Target, the flagellar export chaperone FliS from Gammaproteobacteria: MLIAGAQDRIAEARGAMERQQVARQGELVGKAISIVDNLRVSLDHSKGGELAGNLGDLYDYMQRRLVEANATSDPAILAEVHGLLGTVREGWEAIPAEFRHSAT

Starting nanobody (VHH), numbered sequentially along the chain: QVQLVESGGGSVQAGGSLRLSCAASGNTSSIRIMGWFRQGPGKEREGVASIMVFFGPAYYTDSVKGRFTISQDNAKNTIYLQMNSLKPEDTAMYFCAGARRFGYGAVDESEYDYWGRGTQVTVSS

In silico complex, binder last:
């Protein structure tokens, strides 16, 4: 699952950050940014309505925070994005099936 | 254009509870964050709590953590502020606010685009 994959890369990047492995940190953050971008571009705005617009903006925010996390080596920002991805994952799984494709 | 209308204010004794509501109407699809601010007598307006629309992560100022809970009903375009264990220091005009962009820390009033007229909360000792 792409969300879990992004969360895993972020957790690995936090570990690299704690060990001061700057090159590995940057690689892992870059992979997380790539996964979040895939989530963003995969949104179907014609079927998703307001949720797709809102979620797209949230993914864009996450990417900006990940860039900042890497630039400042700030693990709190990584934790923030990890938590936001968890919230999206939980919200998606908790939404009844008839609402997960609201734009139909 | 967006209208925000607060309700639920009133007077209560210290230790009591109140629940504020803020109903949003108009072009609400642009709102990303909603929040509560308050302004006490002779004080500057301060952020109290905020919540990301749909996704639910909430932020609280330290003085209200554990006592106040922000929540949302997205079907009604409404947020709530449940205020428990109220103190005289919580006496203020409470304002609902909405922002069009996600931002870190969501309590900086300069980031909010839409404001309600406020509802008074008075806590007597």
């Amino acid at each position: 699952m792409l969300i879990a994959g992004a969360q895993d890369r972020i957790a690995e990047a936090r570990g690299a950050m704690e060990r001061q492995q700057v090159a590995r940190q940057g690689e892992l953050v870059g992979k997380a940014i790539s996964i979040v971008d895939n989530l963003r571009v995969s949104l179907d705005h014609s079927k998703g309505g307001e949720l797709a617009g809102n979620l797209g903006d949230l993914y864009d925010y996450m990417q900006r925070r990940l860039v900042e996390a890497n630039a400042t080596s700030d693990p709190a920002i990584l934790a923030e994005v990890h938590g936001l991805l968890g919230t999206v994952r939980e919200g998606w799984e908790a939404i009844p099936a008839e609402f997960r494709h609201s734009a139909t | 254009q967006v209208q925000l209308v607060e309700s639920g204010g009133g007077s209560v004794q210290a230790g009591g509870s109140l629940r504020l509501s803020c109903a949003a109407s108009g072009n609400t699809s642009s709102i990303r964050i909603m929040g509560w601010f308050r302004q006490g007598p002779g004080k500057e307006r301060e952020g109290v709590a905020s919540i990301m629309v749909f996704f639910g992560p909430a932020y609280y100022t330290d003085s209200v953590k554990g006592r106040f809970t922000i929540s949302q009903d997205n079907a009604k375009n409404t947020i709530y502020l449940q205020m428990n264990s109220l103190k005289p220091e919580d006496t203020a005009m409470y304002f609902c606010a909405g922002a069009r962009r996600f931002g870190y820390g969501a309590v900086d009033e300069s980031e909010y685009d839409y404001w309600g007229r406020g509802t008074q909360v008075t806590v007597s000792s």

The structures and binding outcomes described here were all predicted by computation, not measured.

## Step 1: I31Y

Binder Ile31, in CDR1, only grazed target Asn54. Replacing it with tyrosine led to a predicted loss of affinity, and the starting design remained the template, the best design so far. Tyr31 made the same marginal contact, so the larger ring found no new partner. The contacts did not explain the loss.

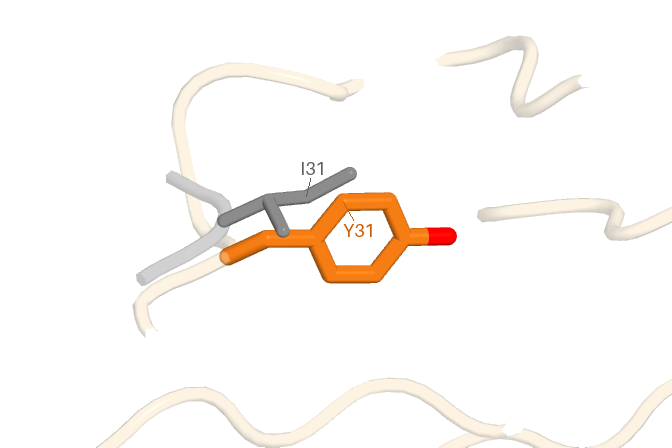
I31Y, with no target residue near enough to draw; close-ups show the old side chain in gray, the new one in orange and target residues in blue. Throughout, dashed lines are the polar contacts of just the one model drawn; some don't hold up in repeat predictions, and the text doesn't count them.

## Step 2: M52V

Binder Met52, in CDR2, packed against target Leu84. With valine there, the binder was predicted to bind far worse, and the substitution was dropped. The variant could not be placed confidently on the target. Valine is hydrophobic but short and branched near the backbone, so it probably lacked the reach of methionine.

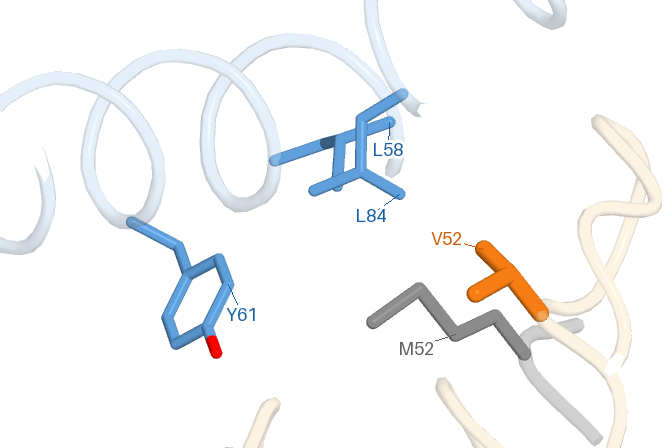
M52V beside target Leu58, Tyr61 and Leu84.

## Step 3: Y59N

Binder Tyr59, in CDR2, brushed target Glu80. Given Y59N, the variant was expected to roughly equal the template in binding, and it was not adopted. Asn59 had no persistent target contact, while binder Met52 gained packing against target Leu58. The tyrosine ring apparently contributed little at this edge of the interface.

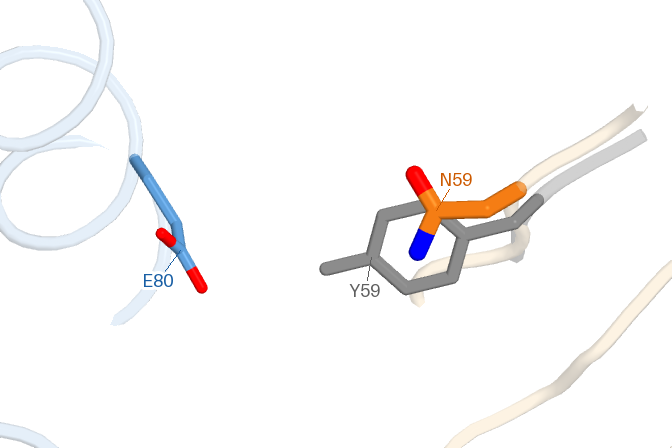
Y59N beside target Glu80.

## Step 4: S29F

Binder Ser29, in CDR1, rested against target Glu50. Variant S29F showed a large predicted loss of affinity and was discarded. No reliable binding pose emerged. A bulky, nonpolar ring may have crowded a spot where a small hydroxyl side chain had sat comfortably beside the acidic glutamate.

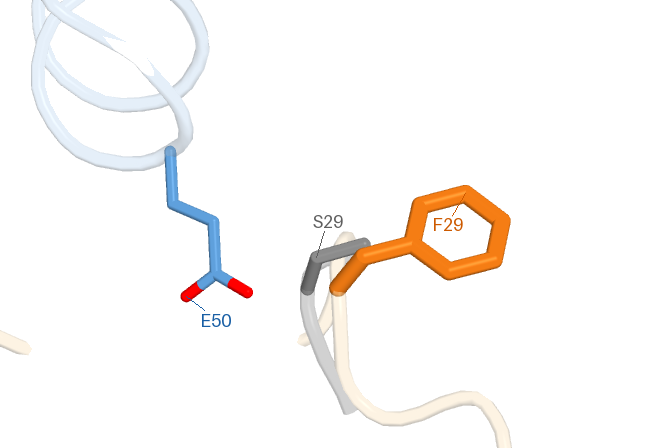
S29F, overlaid on the template's pose, beside target Glu50.

## Step 5: M52P

The binder's Met52, which contacted target Leu84, was next changed to proline. Binding was predicted to be much weaker, so methionine stayed. As with valine, the model gave no dependable complex. Both replacements shortened the side chain, again suggesting a need for reach; proline also removes a backbone NH and may have distorted CDR2.

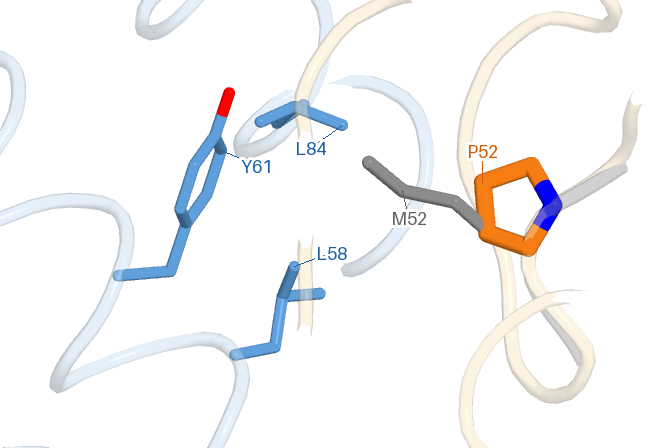
M52P, overlaid on the template's pose, with target Leu58, Tyr61 and Leu84.

## Step 6: F102S

Binder Phe102, in CDR3, lay against Asp57, Leu58 and Tyr61 on a target helix. Given F102S, the variant was expected to fall far short of the template in binding and was rejected. Its position on the target was uncertain. Small, polar serine presumably could not replace a ring that covered both aliphatic and aromatic surface.

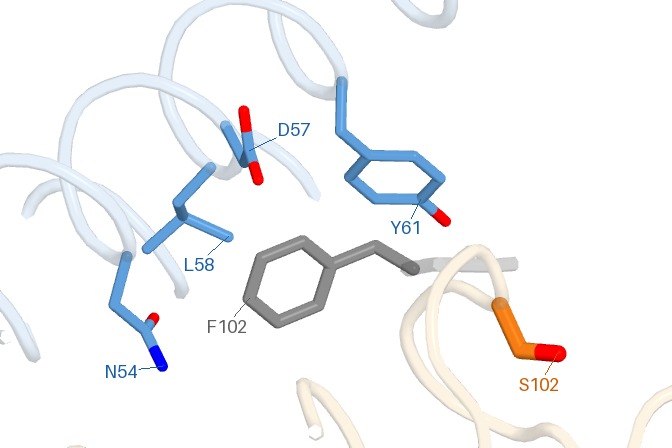
F102S, overlaid on the template's pose, with target Asn54, Asp57, Leu58 and Tyr61.

## Step 7: F55W

Binder Phe55, in CDR2, packed against target Asn54, Leu55, Leu58 and Val88. Variant F55W gave a predicted gain in affinity and became the template.

Trp55 kept the packing on target Leu55, Leu58 and Val88, extended it to Leu51 and Thr87, and hydrogen-bonded to Asn54. Neighboring binder Phe54 lost its own contact with target Asn54. The larger indole probably filled this mostly hydrophobic patch between helices more completely, and its ring NH offered a hydrogen-bond donor that phenylalanine lacks.

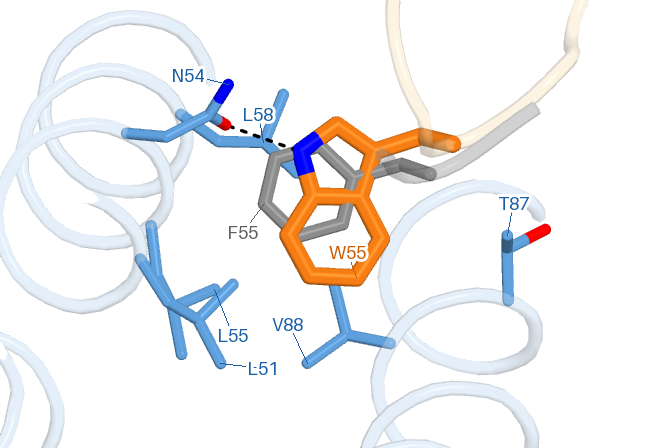
F55W among target Leu51, Asn54, Leu55, Leu58, Thr87 and Val88.

## Step 8: R32L

Binder Arg32, in CDR1, packed against target Asn54 and Asp57 and formed a salt bridge with the latter. With leucine in its place, the binder was predicted to bind far worse, and the template was unchanged. The variant had no well-defined pose. Leucine cannot pair with a carboxylate, and it probably left the target's Asp57 facing a nonpolar group.

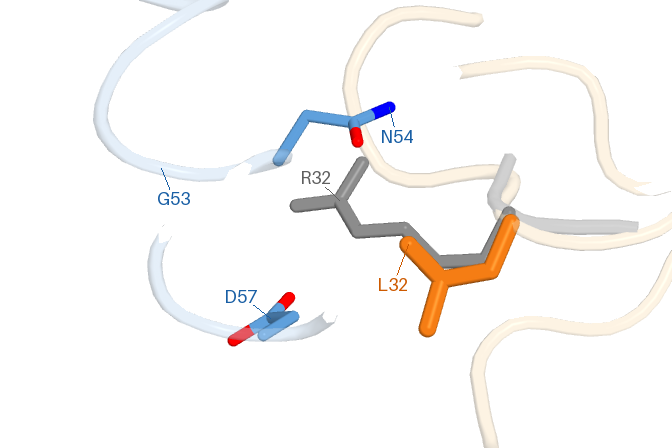
R32L, overlaid on the template's pose, with target Gly53, Asn54 and Asp57.

## Step 9: Y104P

Binder Tyr104, in CDR3, packed against target Arg65. Given Y104P, the variant was expected to surpass the template in binding, and proline was carried forward alongside Trp55.

Pro104 still lay against target Arg65, so the aromatic ring was not needed for that contact. No new interaction accounted for the gain. Proline restricts the backbone and may have helped hold CDR3 in a shape suited to the target.

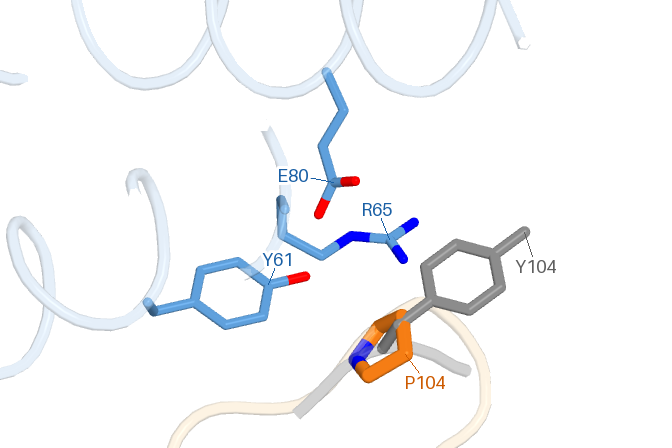
Y104P with target Tyr61, Arg65 and Glu80.

## Step 10: I31L+G103F+V107T

Binder Ile31, in CDR1, grazed target Asn54. In CDR3, Gly103 grazed target Tyr61, and Val107 had no lasting target contact. Variant I31L+G103F+V107T produced a predicted gain in affinity, and all three substitutions entered the template.

Leu31 and Phe103 made the same faint contacts as their predecessors, and Thr107 stayed clear of the target. Elsewhere, binder Arg101 was no longer close to target Arg64. An adjustment of CDR3 may thus have eased repulsion between these positive charges, but the gain could not be assigned to any one substitution.

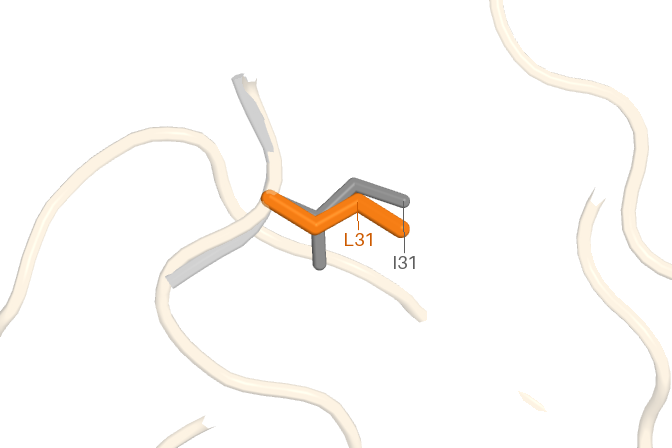
I31L, one of this step's substitutions, with no target residue near enough to draw.

## Step 11: R32K

Binder Arg32, salt-bridged to target Asp57 and packed against it and Asn54, was changed to lysine. The binder was predicted to bind less well, and arginine was retained. Lys32 preserved both the packing and the salt bridge, so the contacts alone did not explain the decline. Arginine's flat guanidinium group can engage a carboxylate more extensively than lysine's amine, which may have mattered here.

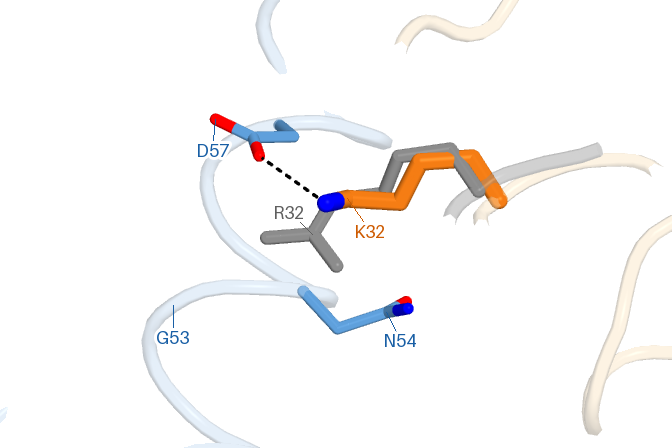
R32K with target Gly53, Asn54 and Asp57.

## Step 12: R32Y

Tyrosine was then placed at binder position 32, where arginine met target Asn54 and Asp57. The variant was expected to fall well below the template in binding and was set aside. It did not settle into a credible pose. Tyrosine offers bulk and a hydrogen-bonding hydroxyl, but these apparently could not stand in for a positive charge.

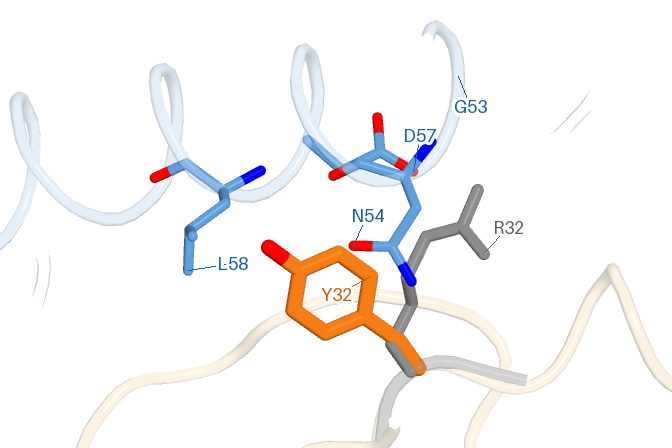
R32Y, overlaid on the template's pose, with target Gly53, Asn54, Asp57 and Leu58.

## Step 13: R32L

Leucine again replaced binder Arg32, the partner of target Asn54 and Asp57, this time in the template from step 10. The variant showed a large predicted loss of affinity and was not kept. Once more the pose was unresolved, suggesting that the substitutions adopted since step 8 had not made the salt bridge dispensable.

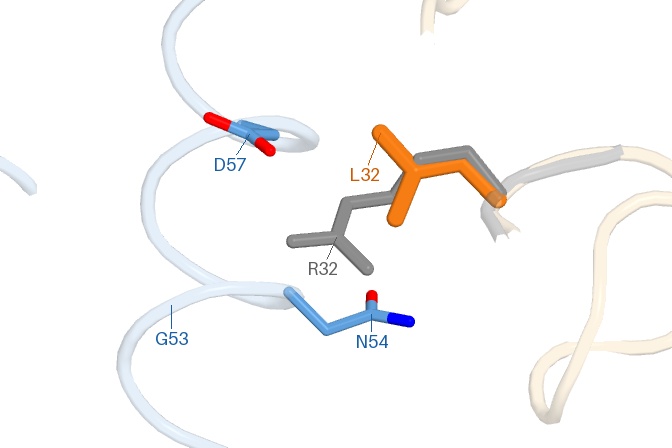
R32L, overlaid on the updated template's pose, with target Gly53, Asn54 and Asp57.

## Step 14: S29T

Binder Ser29, lying against target Glu50, was changed to threonine. The binder was predicted to bind about as well as before, and serine remained in the template. Thr29 kept the contact with target Glu50. Together with S29F, this suggested that the position accepted an extra methyl group on a small polar side chain, but not a large nonpolar ring.

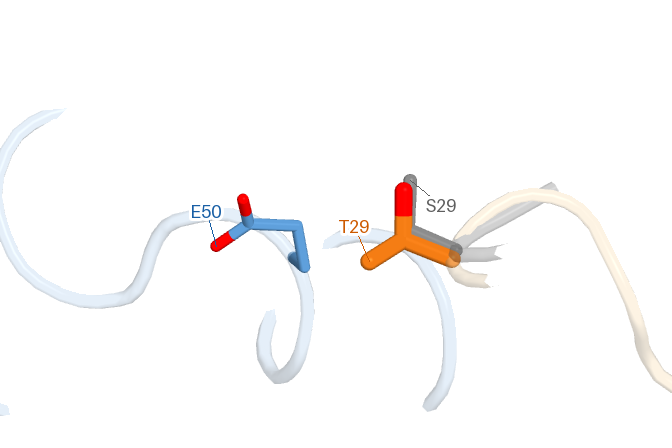
S29T beside target Glu50.

## Step 15: R32E

This substitution reversed the charge of binder Arg32, which touched target Asn54 and paired with Asp57. Given R32E, the variant was expected to bind far more weakly than the template and was dropped. No trustworthy complex was obtained. Glutamate removed the salt-bridge partner and would probably also have repelled the target's aspartate.

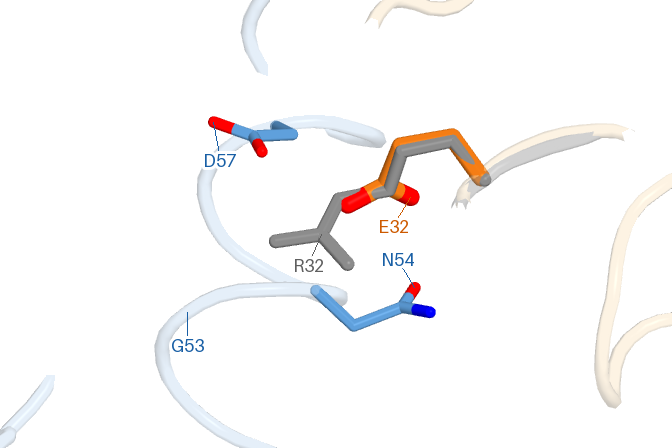
R32E, overlaid on the template's pose, with target Gly53, Asn54 and Asp57.

## Step 16: R32G

Glycine removed the side chain with which binder Arg32 reached target Asn54 and Asp57. A large loss of affinity was predicted, and the template stood. The variant could not be positioned with confidence. Because glycine adds no bulk, the result suggested that the losses at this position reflected missing arginine interactions more than crowding, although glycine may also have loosened CDR1.

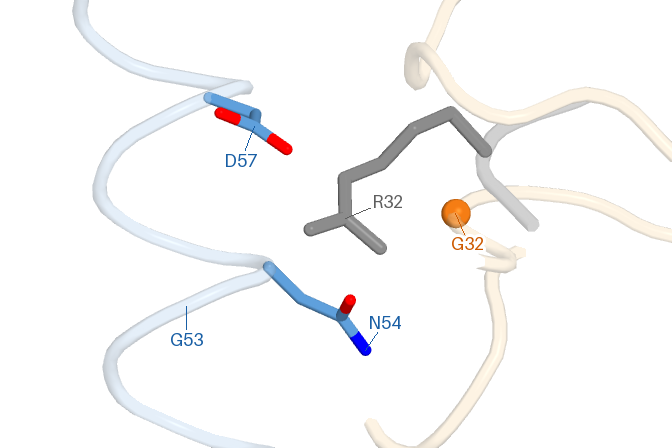
R32G with target Gly53, Asn54 and Asp57.

## Step 17: P57Y

Binder Pro57, in CDR2, packed against target Leu84. With tyrosine there, the binder was predicted to bind much as the template did, and proline was kept.

Tyr57 retained the contact with target Leu84 and also reached Glu80 and Gly83. Binder Met52 gained packing on target Leu58, and binder Tyr59 on target Glu80. The broader footprint brought no predicted advantage, perhaps because the added surface was worth little or was offset by the loss of proline's rigidity.

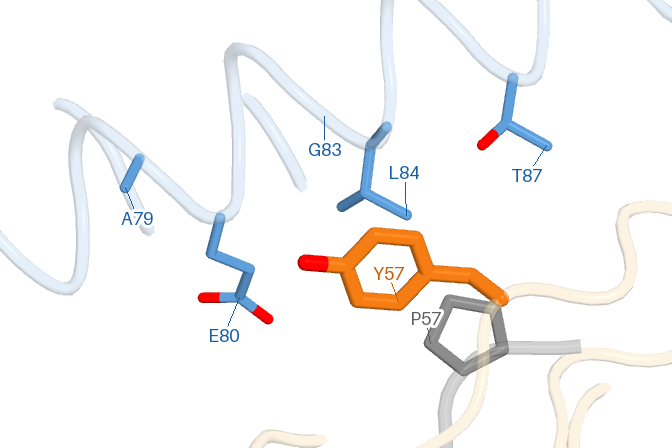
P57Y with target Ala79, Glu80, Gly83, Leu84 and Thr87.

## Step 18: F103R

Binder Phe103, in CDR3, made only glancing contact with target Tyr61. Given F103R, the variant was expected to fall short of the template in binding and was not adopted.

Arg103 touched target Tyr61 just as lightly, and binder Pro104 gained packing against it, so no lost contact explained the result. An added positive charge may have been unfavorable on a loop facing target Arg64 and Arg65. This comparison did not establish whether phenylalanine had improved on the original glycine.

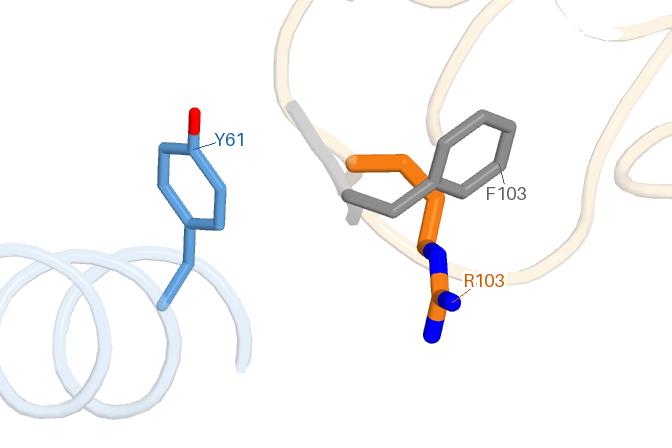
F103R beside target Tyr61.

## Final design

The best design was the template from step 10, carrying I31L+F55W+G103F+Y104P+V107T. It had a confidently modelled interface and was predicted to bind far better than the starting nanobody.

Final sequence: QVQLVESGGGSVQAGGSLRLSCAASGNTSSLRIMGWFRQGPGKEREGVASIMVFWGPAYYTDSVKGRFTISQDNAKNTIYLQMNSLKPEDTAMYFCAGARRFFPGATDESEYDYWGRGTQVTVSS

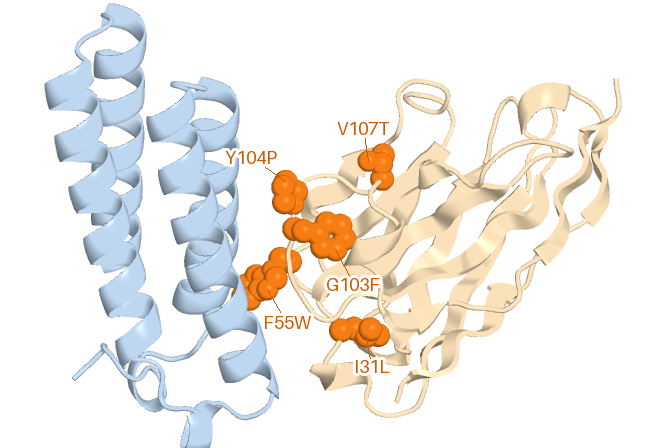
The final complex, with the target in pale blue, the binder in pale orange and side chains that differ from the start as orange spheres.

## What the predictions favored

The predictions favored a binder that covered the hydrophobic surface of the target's helices and paired with the charge beside it. Tryptophan at binder position 55 packed against target Leu51, Leu55, Leu58, Thr87 and Val88 and hydrogen-bonded to Asn54, with binder Phe54 also covering target Leu51. Position 52 favored long, flexible methionine, which in the final model reached target Tyr61 and Leu84. Position 102 favored phenylalanine, lying across target Asp57, Leu58 and Tyr61, with a backbone hydrogen bond to Arg64. Position 32 called for arginine opposite target Asp57: lysine was weaker in the predictions, and every neutral or acidic replacement tried was far weaker.

Around this core, the models preferred proline to tyrosine at binder position 104, against target Arg65, and a small hydroxyl side chain at 29, against target Glu50. Leu31, Phe103 and Thr107 were favored as a set. Binder positions 57 and 59 tolerated the substitutions tried without predicted benefit.

The predictions argued against shortening binder Met52 or Phe102, giving up the salt bridge, and placing phenylalanine at 29, tyrosine at 31 or arginine at 103. More tentatively, they favored keeping positive charge on CDR3 away from the target's Arg64 and Arg65.